Side-chain preferences of a minibinder for a Clostridium thermarum thioredoxin family protein

A leucine in a short helix of the target, a thioredoxin family protein from Clostridium thermarum, stands out at this site because several binder side chains gather around it. Beside it runs a strand that pairs with the binder, a 64-residue miniprotein. Nothing here has been assayed: all structures and effects on binding are a model's predictions.

Target sequence: MKEYKATVLNFGAAWCHDWYLQIEVLQAIERELRTPVKFLNVDVDNCPLLAIKYDIKELPTIVILHNEKIKKIITSTQKKEKIFDEIKKVL

Starting binder sequence: GERPISDPEVIEVEEDGRVVLLFEVLHDGREVAVELDIDEVTEAELRARYPEAVDAYRRAKAAR

Modelled complex:
Amino acid sequence: MKEYKATVLNFGAAWCHDWYLQIEVLQAIERELRTPVKFLNVDVDNCPLLAIKYDIKELPTIVILHNEKIKKIITSTQKKEKIFDEIKKVL
Amino acid sequence: GERPISDPEVIEVEEDGRVVLLFEVLHDGREVAVELDIDEVTEAELRARYPEAVDAYRRAKAAR
């Protein structure tokens, strides 16, 4: 049974074009990672409780968790390599 | 498509007493979070869309 070392939450919405681009980037990162990391996409219009819990104020927003604690929040569009580096830092 | 990939978590919202199921589904190869207020969906609607969440829904309804 696989246990995740980190969780990456990708907050967006159906009307947020950049969210869909970010989903593709995160899928590419997931394929390249050797460490089990959970990637979860969150539509804030359908998941208001999660959006409130993480104080999401702009979209898209990536939240990186380790041991259920926030380790990084990325509120601007970033290149794949930058996001990948931030994820690796929490592992 | 929309089958749950995690057991639903039951969340009681302190401010208004709502009971929400939180779980994850696989949609087009992507893991997506789902929040579902047990008072805003019928069991029949839930069974049609997320059949594996029905047991958690029933338990949450019974606990009220």

The leucine is target Leu49. Each variant is made from, and compared with, the best design so far, called the template. Substitutions always refer to the binder.

K61R changes a lysine in the binder's second helix that makes no steady contact with the target. The predicted binding outlook is negative, and the variant cannot be placed reliably on the target. Arginine keeps the positive charge, and the contacts do not explain the result.

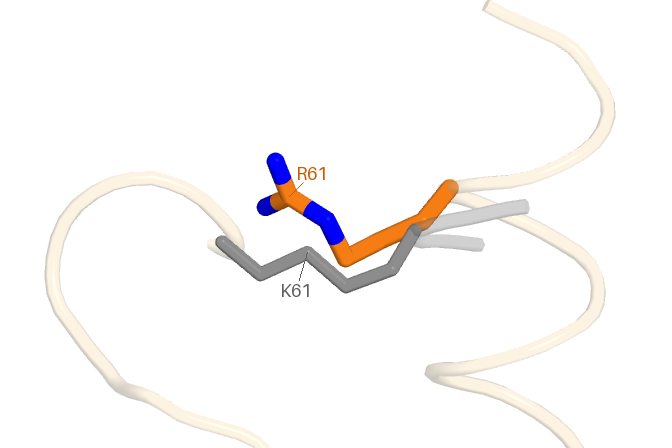
K61R, with no target residue near enough to draw; close-ups show the old side chain in gray, the new one in orange and target residues in blue. The close-ups each come from a single predicted structure, whose polar contacts are dashed; some don't hold up in repeat predictions, and the text doesn't count them.

E24W replaces binder Glu24, on the second strand, which forms a salt bridge with target Lys38 and rests against Leu40. The variant is predicted to engage the target far less strongly than the template does. No dependable complex emerges. Tryptophan cannot pair with the lysine's charge, and its bulk may be a further burden.

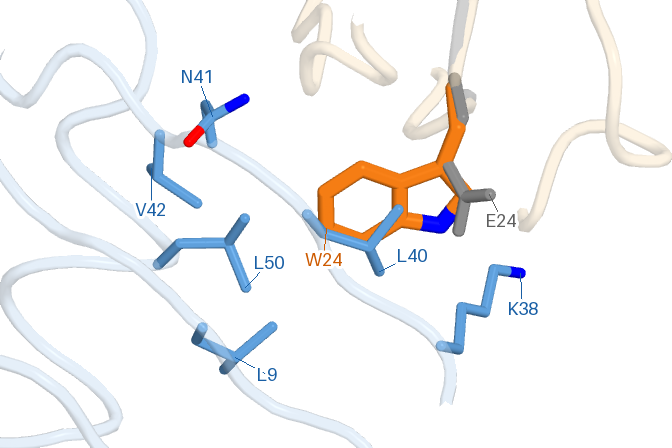
E24W with target residues including Lys38, Leu40 and Asn41.

E24M puts a slimmer, flexible side chain in place of the same glutamate. In terms of predicted binding, this variant is severely impaired, and its position on the target is uncertain. Methionine could in principle suit Leu40, so bulk alone seems an unlikely explanation for the tryptophan result.

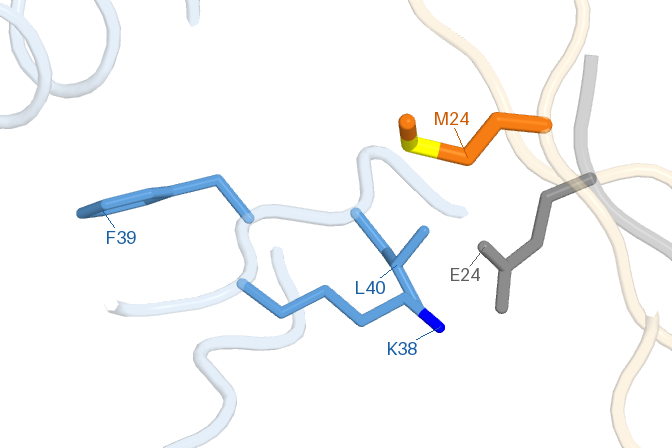
E24M with target Lys38, Phe39 and Leu40.

E24Q exchanges the acid that pairs with Lys38 for its amide. The computed outlook for binding is strongly negative, again without a reliable pose. Since glutamine nearly preserves the shape while removing the charge, this template probably depends on the salt bridge to Lys38.

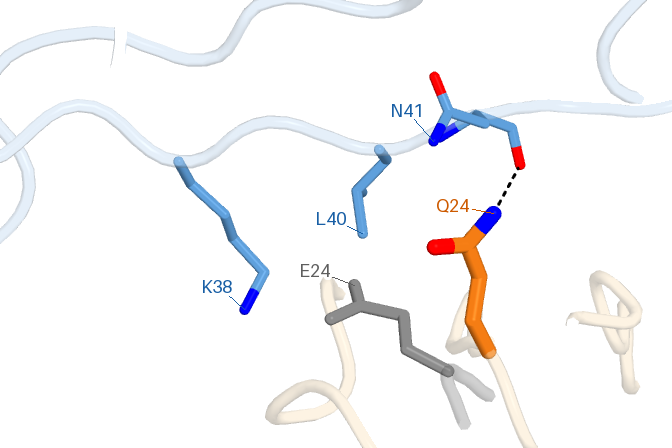
E24Q with target Lys38, Leu40 and Asn41.

E35R alters the third strand, where binder Glu35 lies against target Cys47 and Leu49 and hydrogen-bonds to the backbone of Leu49 and Leu50. The variant is expected to engage the target much more weakly than the template. The model finds no convincing arrangement for it. A carboxylate suits the exposed backbone NH groups at the start of a helix, and arginine, a positively charged donor, presumably cannot take over that role.

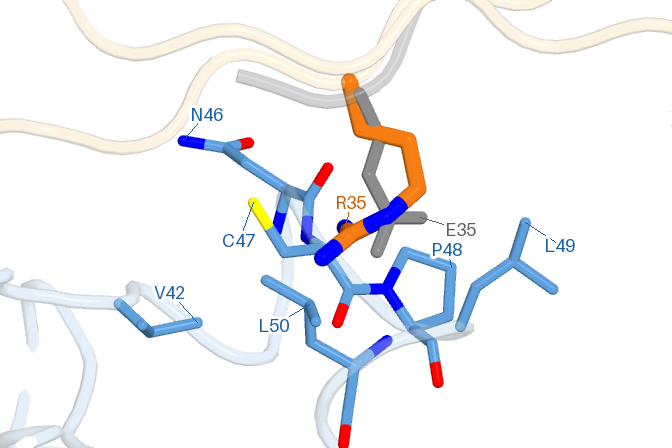
E35R laid onto the template's pose, with target residues including Cys47, Leu49 and Leu50.

V13Q+L22V+E24D changes binder Val13, which touches target Leu49, Leu22, which touches Leu50, and Glu24, the partner of Lys38. Predicted binding is greatly impaired, and no trustworthy pose remains. Glutamine brings polarity to a hydrophobic patch, while valine and aspartate shorten the reach of their positions. Any of these could be responsible.

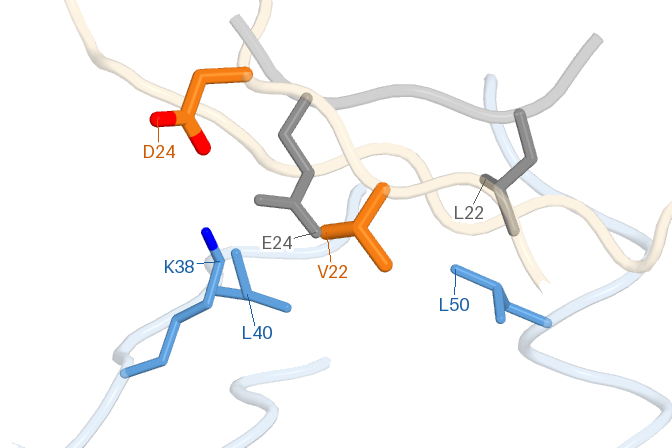
L22V and E24D with target Lys38, Leu40 and Leu50.

V20E+E24I+A33S replaces binder Val20, next to target Leu49, the salt-bridging Glu24, and Ala33, which contacts Leu40 and Val42 and pairs through its backbone with Asn41. The modelled outlook is very unfavorable, and the variant's placement is unresolved. Losing the acid at position 24 might suffice, although polar groups beside the leucines and valine could add to the cost.

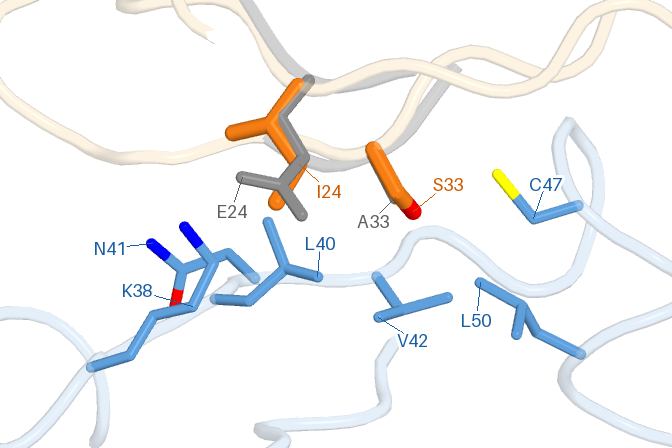
E24I and A33S laid onto the template's pose, with target residues including Lys38, Leu40 and Val42.

D7E+V13P+V32I combines changes at binder Asp7, a loop residue with no steady contact, Val13, against target Leu49, and Val32, which only grazes Leu40 and Asn41. The variant is predicted to engage the target about as strongly as the template, which is retained. Pro13 still meets Leu49, Ile32 remains marginal and Glu7 finds no partner. The likely explanation is that proline supplies a similar small, nonpolar surface while the other positions are peripheral.

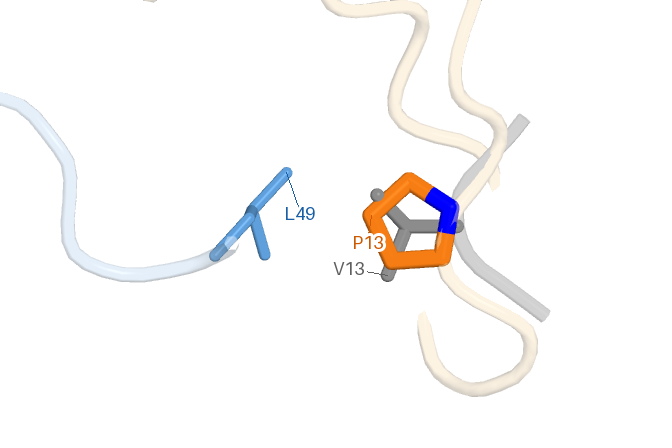
V13P with target Leu49.

E24D+R30E+E35G alters the binder's Glu24 and Glu35, with their bonds to target Lys38 and the Leu49 helix, together with Arg30, which lies along Ile23 and Gln27 and forms a salt bridge with the target's own Glu24. Computed binding is badly impaired, with no well-defined complex. Glycine removes the side chain that caps the helix, the new glutamate could repel the target's acid, and aspartate may fall short of Lys38. Their individual effects cannot be separated.

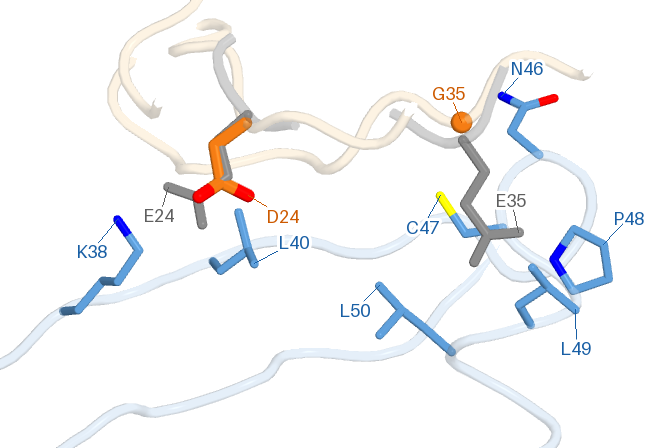
E24D and E35G laid onto the template's pose, with target residues including Lys38, Leu49 and Leu50.

R30Y changes only binder Arg30, the neighbor of target Ile23, Glu24 and Gln27. The predicted binding outlook is positive, and this variant becomes the template. Tyr30 lies against Ile23 and Asn41, and the salt bridge is gone. An aromatic ring plausibly covers the nonpolar Ile23 better than arginine does, enough to outweigh an exposed ion pair.

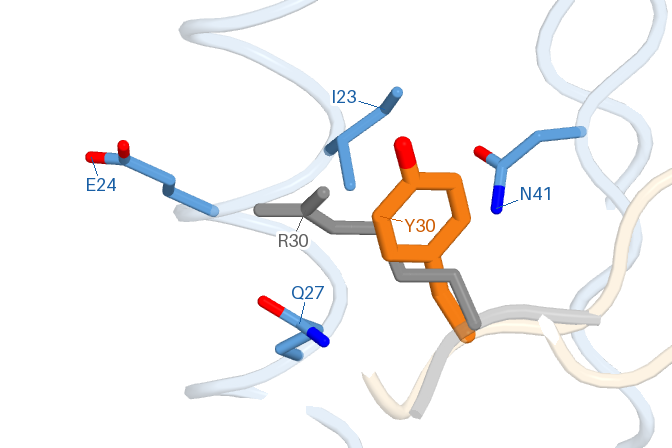
R30Y with target Ile23, Glu24, Gln27 and Asn41.

D28G removes a binder loop side chain that just brushes target Gln27. The variant is expected to engage the target about as well as the template, and is not carried forward. Gly28 has no steady contact, and binder Tyr30 no longer meets Asn41. Neither contact appears to contribute much.

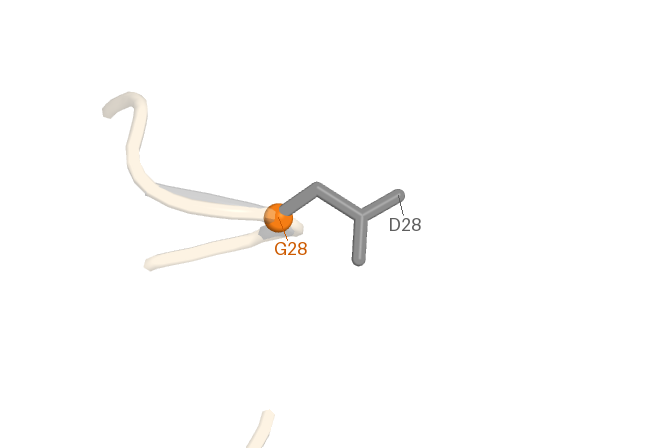
D28G, with no target residue near enough to draw.

G29A adds a methyl group to the adjacent binder glycine, whose backbone hydrogen-bonds to target Gln27. Binding is predicted to be heavily impaired, and the model cannot settle on a pose. Glycine adopts backbone angles that are unfavorable for alanine, so the substitution may distort the turn leading into the third strand.

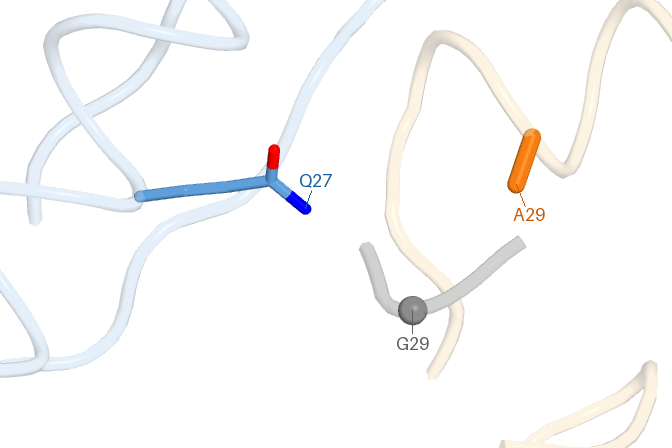
G29A laid onto the template's pose, with target Gln27.

D16L replaces an aspartate in the loop between the binder's first two strands, which has no steady target contact. The computed outlook is strongly positive, and the variant becomes the template. Leu16 settles against target Ile52, and the first strand joins the interface more fully: binder Glu9 forms a salt bridge with Lys38, Ile11 touches Lys53, and the Glu12 backbone hydrogen-bonds to Lys53. Tyr30 loses its contact with Asn41. A hydrophobic anchor on Ile52 probably draws this edge of the binder toward the target.

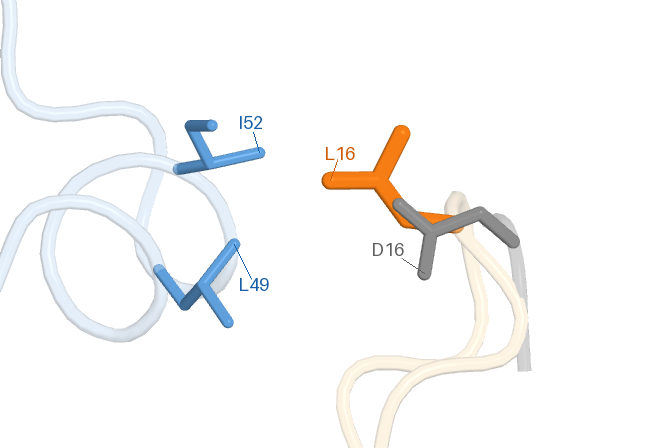
D16L with target Leu49 and Ile52, the old binder laid onto the new pose.

D37S shortens binder Asp37, which sits against target Leu49 at the end of the third strand. The variant is predicted to engage the target far less strongly than the template. Ser37 scarcely reaches Leu49, and a salt bridge between binder Glu14 and target Lys53 disappears. The aspartate may therefore both cover the leucine and help position nearby parts of the binder.

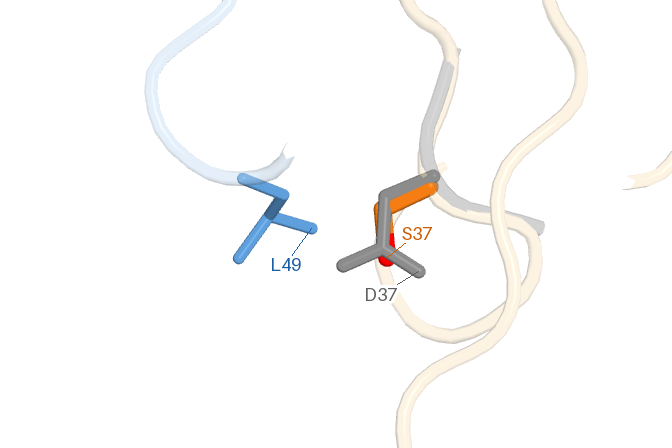
D37S with target Leu49.

V20I+E24K+L46V changes binder Val20, against target Leu49, Glu24, against Lys38 and Leu40, and Leu46, a first-helix residue with no steady contact. Predicted binding is improved, and all three substitutions enter the template. Ile20 reaches Leu50 as well as Leu49, and Lys24 gives up the salt bridge but hydrogen-bonds to the backbone of target Phe39. Val46 stays off the interface, and binder Ala33 loses contact with Leu40. No single substitution can be credited. The acid at position 24 may be dispensable here because Glu9 now pairs with Lys38, or because lysine provides a bond of its own.

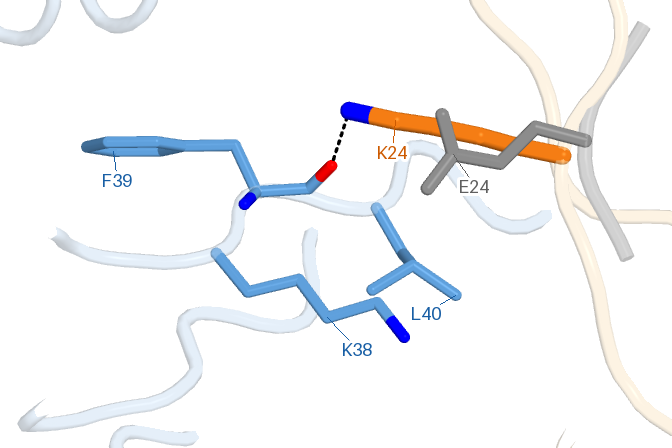
E24K with target Lys38, Phe39 and Leu40.

Y30I replaces binder Tyr30, which in this template rests on target Tyr20 and Ile23. The modelled binding outlook is neutral, and tyrosine is kept. Ile30 touches the same residues, which suggests that the position needs hydrophobic surface more than an aromatic ring or a hydroxyl.

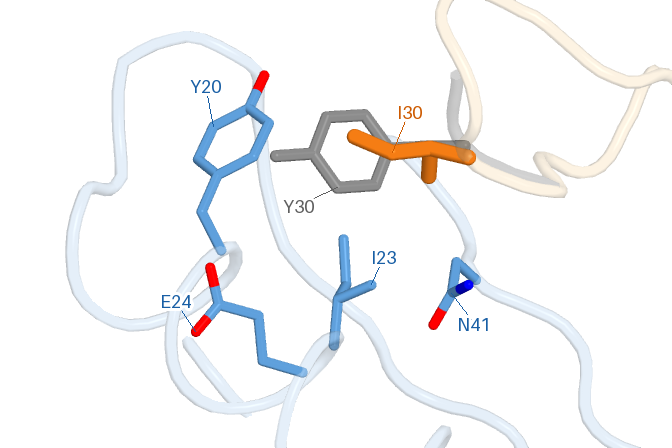
Y30I with target Tyr20, Ile23, Glu24 and Asn41.

E9S replaces the first-strand glutamate that forms a salt bridge with target Lys38. The variant is expected to engage the target about as strongly as the template, which stays unchanged. Ser9 hydrogen-bonds to the same lysine, so a neutral polar partner seems sufficient at this stage.

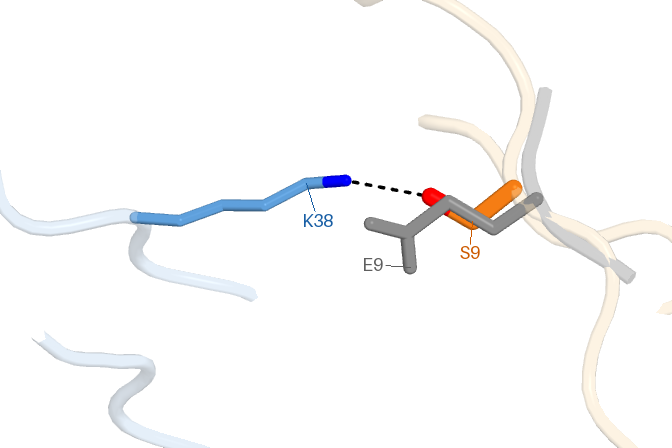
E9S with target Lys38.

The best design overall carries D16L+V20I+E24K+R30Y+L46V. It is predicted to bind far better than the starting design, and its interface is modelled with confidence.

Final binder sequence: GERPISDPEVIEVEELGRVILLFKVLHDGYEVAVELDIDEVTEAEVRARYPEAVDAYRRAKAAR

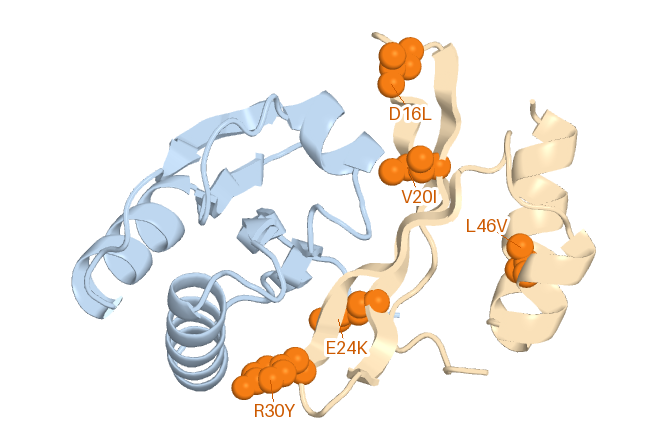
The final complex, with the target in pale blue, the binder in pale orange and side chains that differ from the start as orange spheres.

The predictions favor a binder that surrounds the target's Leu49 helix with nonpolar side chains. Binder positions 13, 20 and 22 cover Leu49 and Leu50, and a leucine at 16 extends that cover to Ile52, the clearest single gain. Glu35 supplies an acceptor for the helix backbone, and Asp37 is preferred to serine beside Leu49. Along the target's strand, the backbones of binder Glu31 and Ala33 bond to Asn41, with the small alanine against Val42. Position 30 favors a hydrophobic residue, tyrosine or isoleucine, over target Tyr20 and Ile23.

Polar contacts complete the interface, with binder Glu14 pairing with target Lys53, and Lys38 taking an acid at position 24 in the starting design or a polar residue at 9 in the later ones. The predictions argue against removing that acid while Lys38 has no such partner at 9, reversing the charge at 35, shortening 37 to serine or replacing the glycine at 29 with alanine. Polar residues on the leucine patch also look risky, although they appear only alongside other substitutions.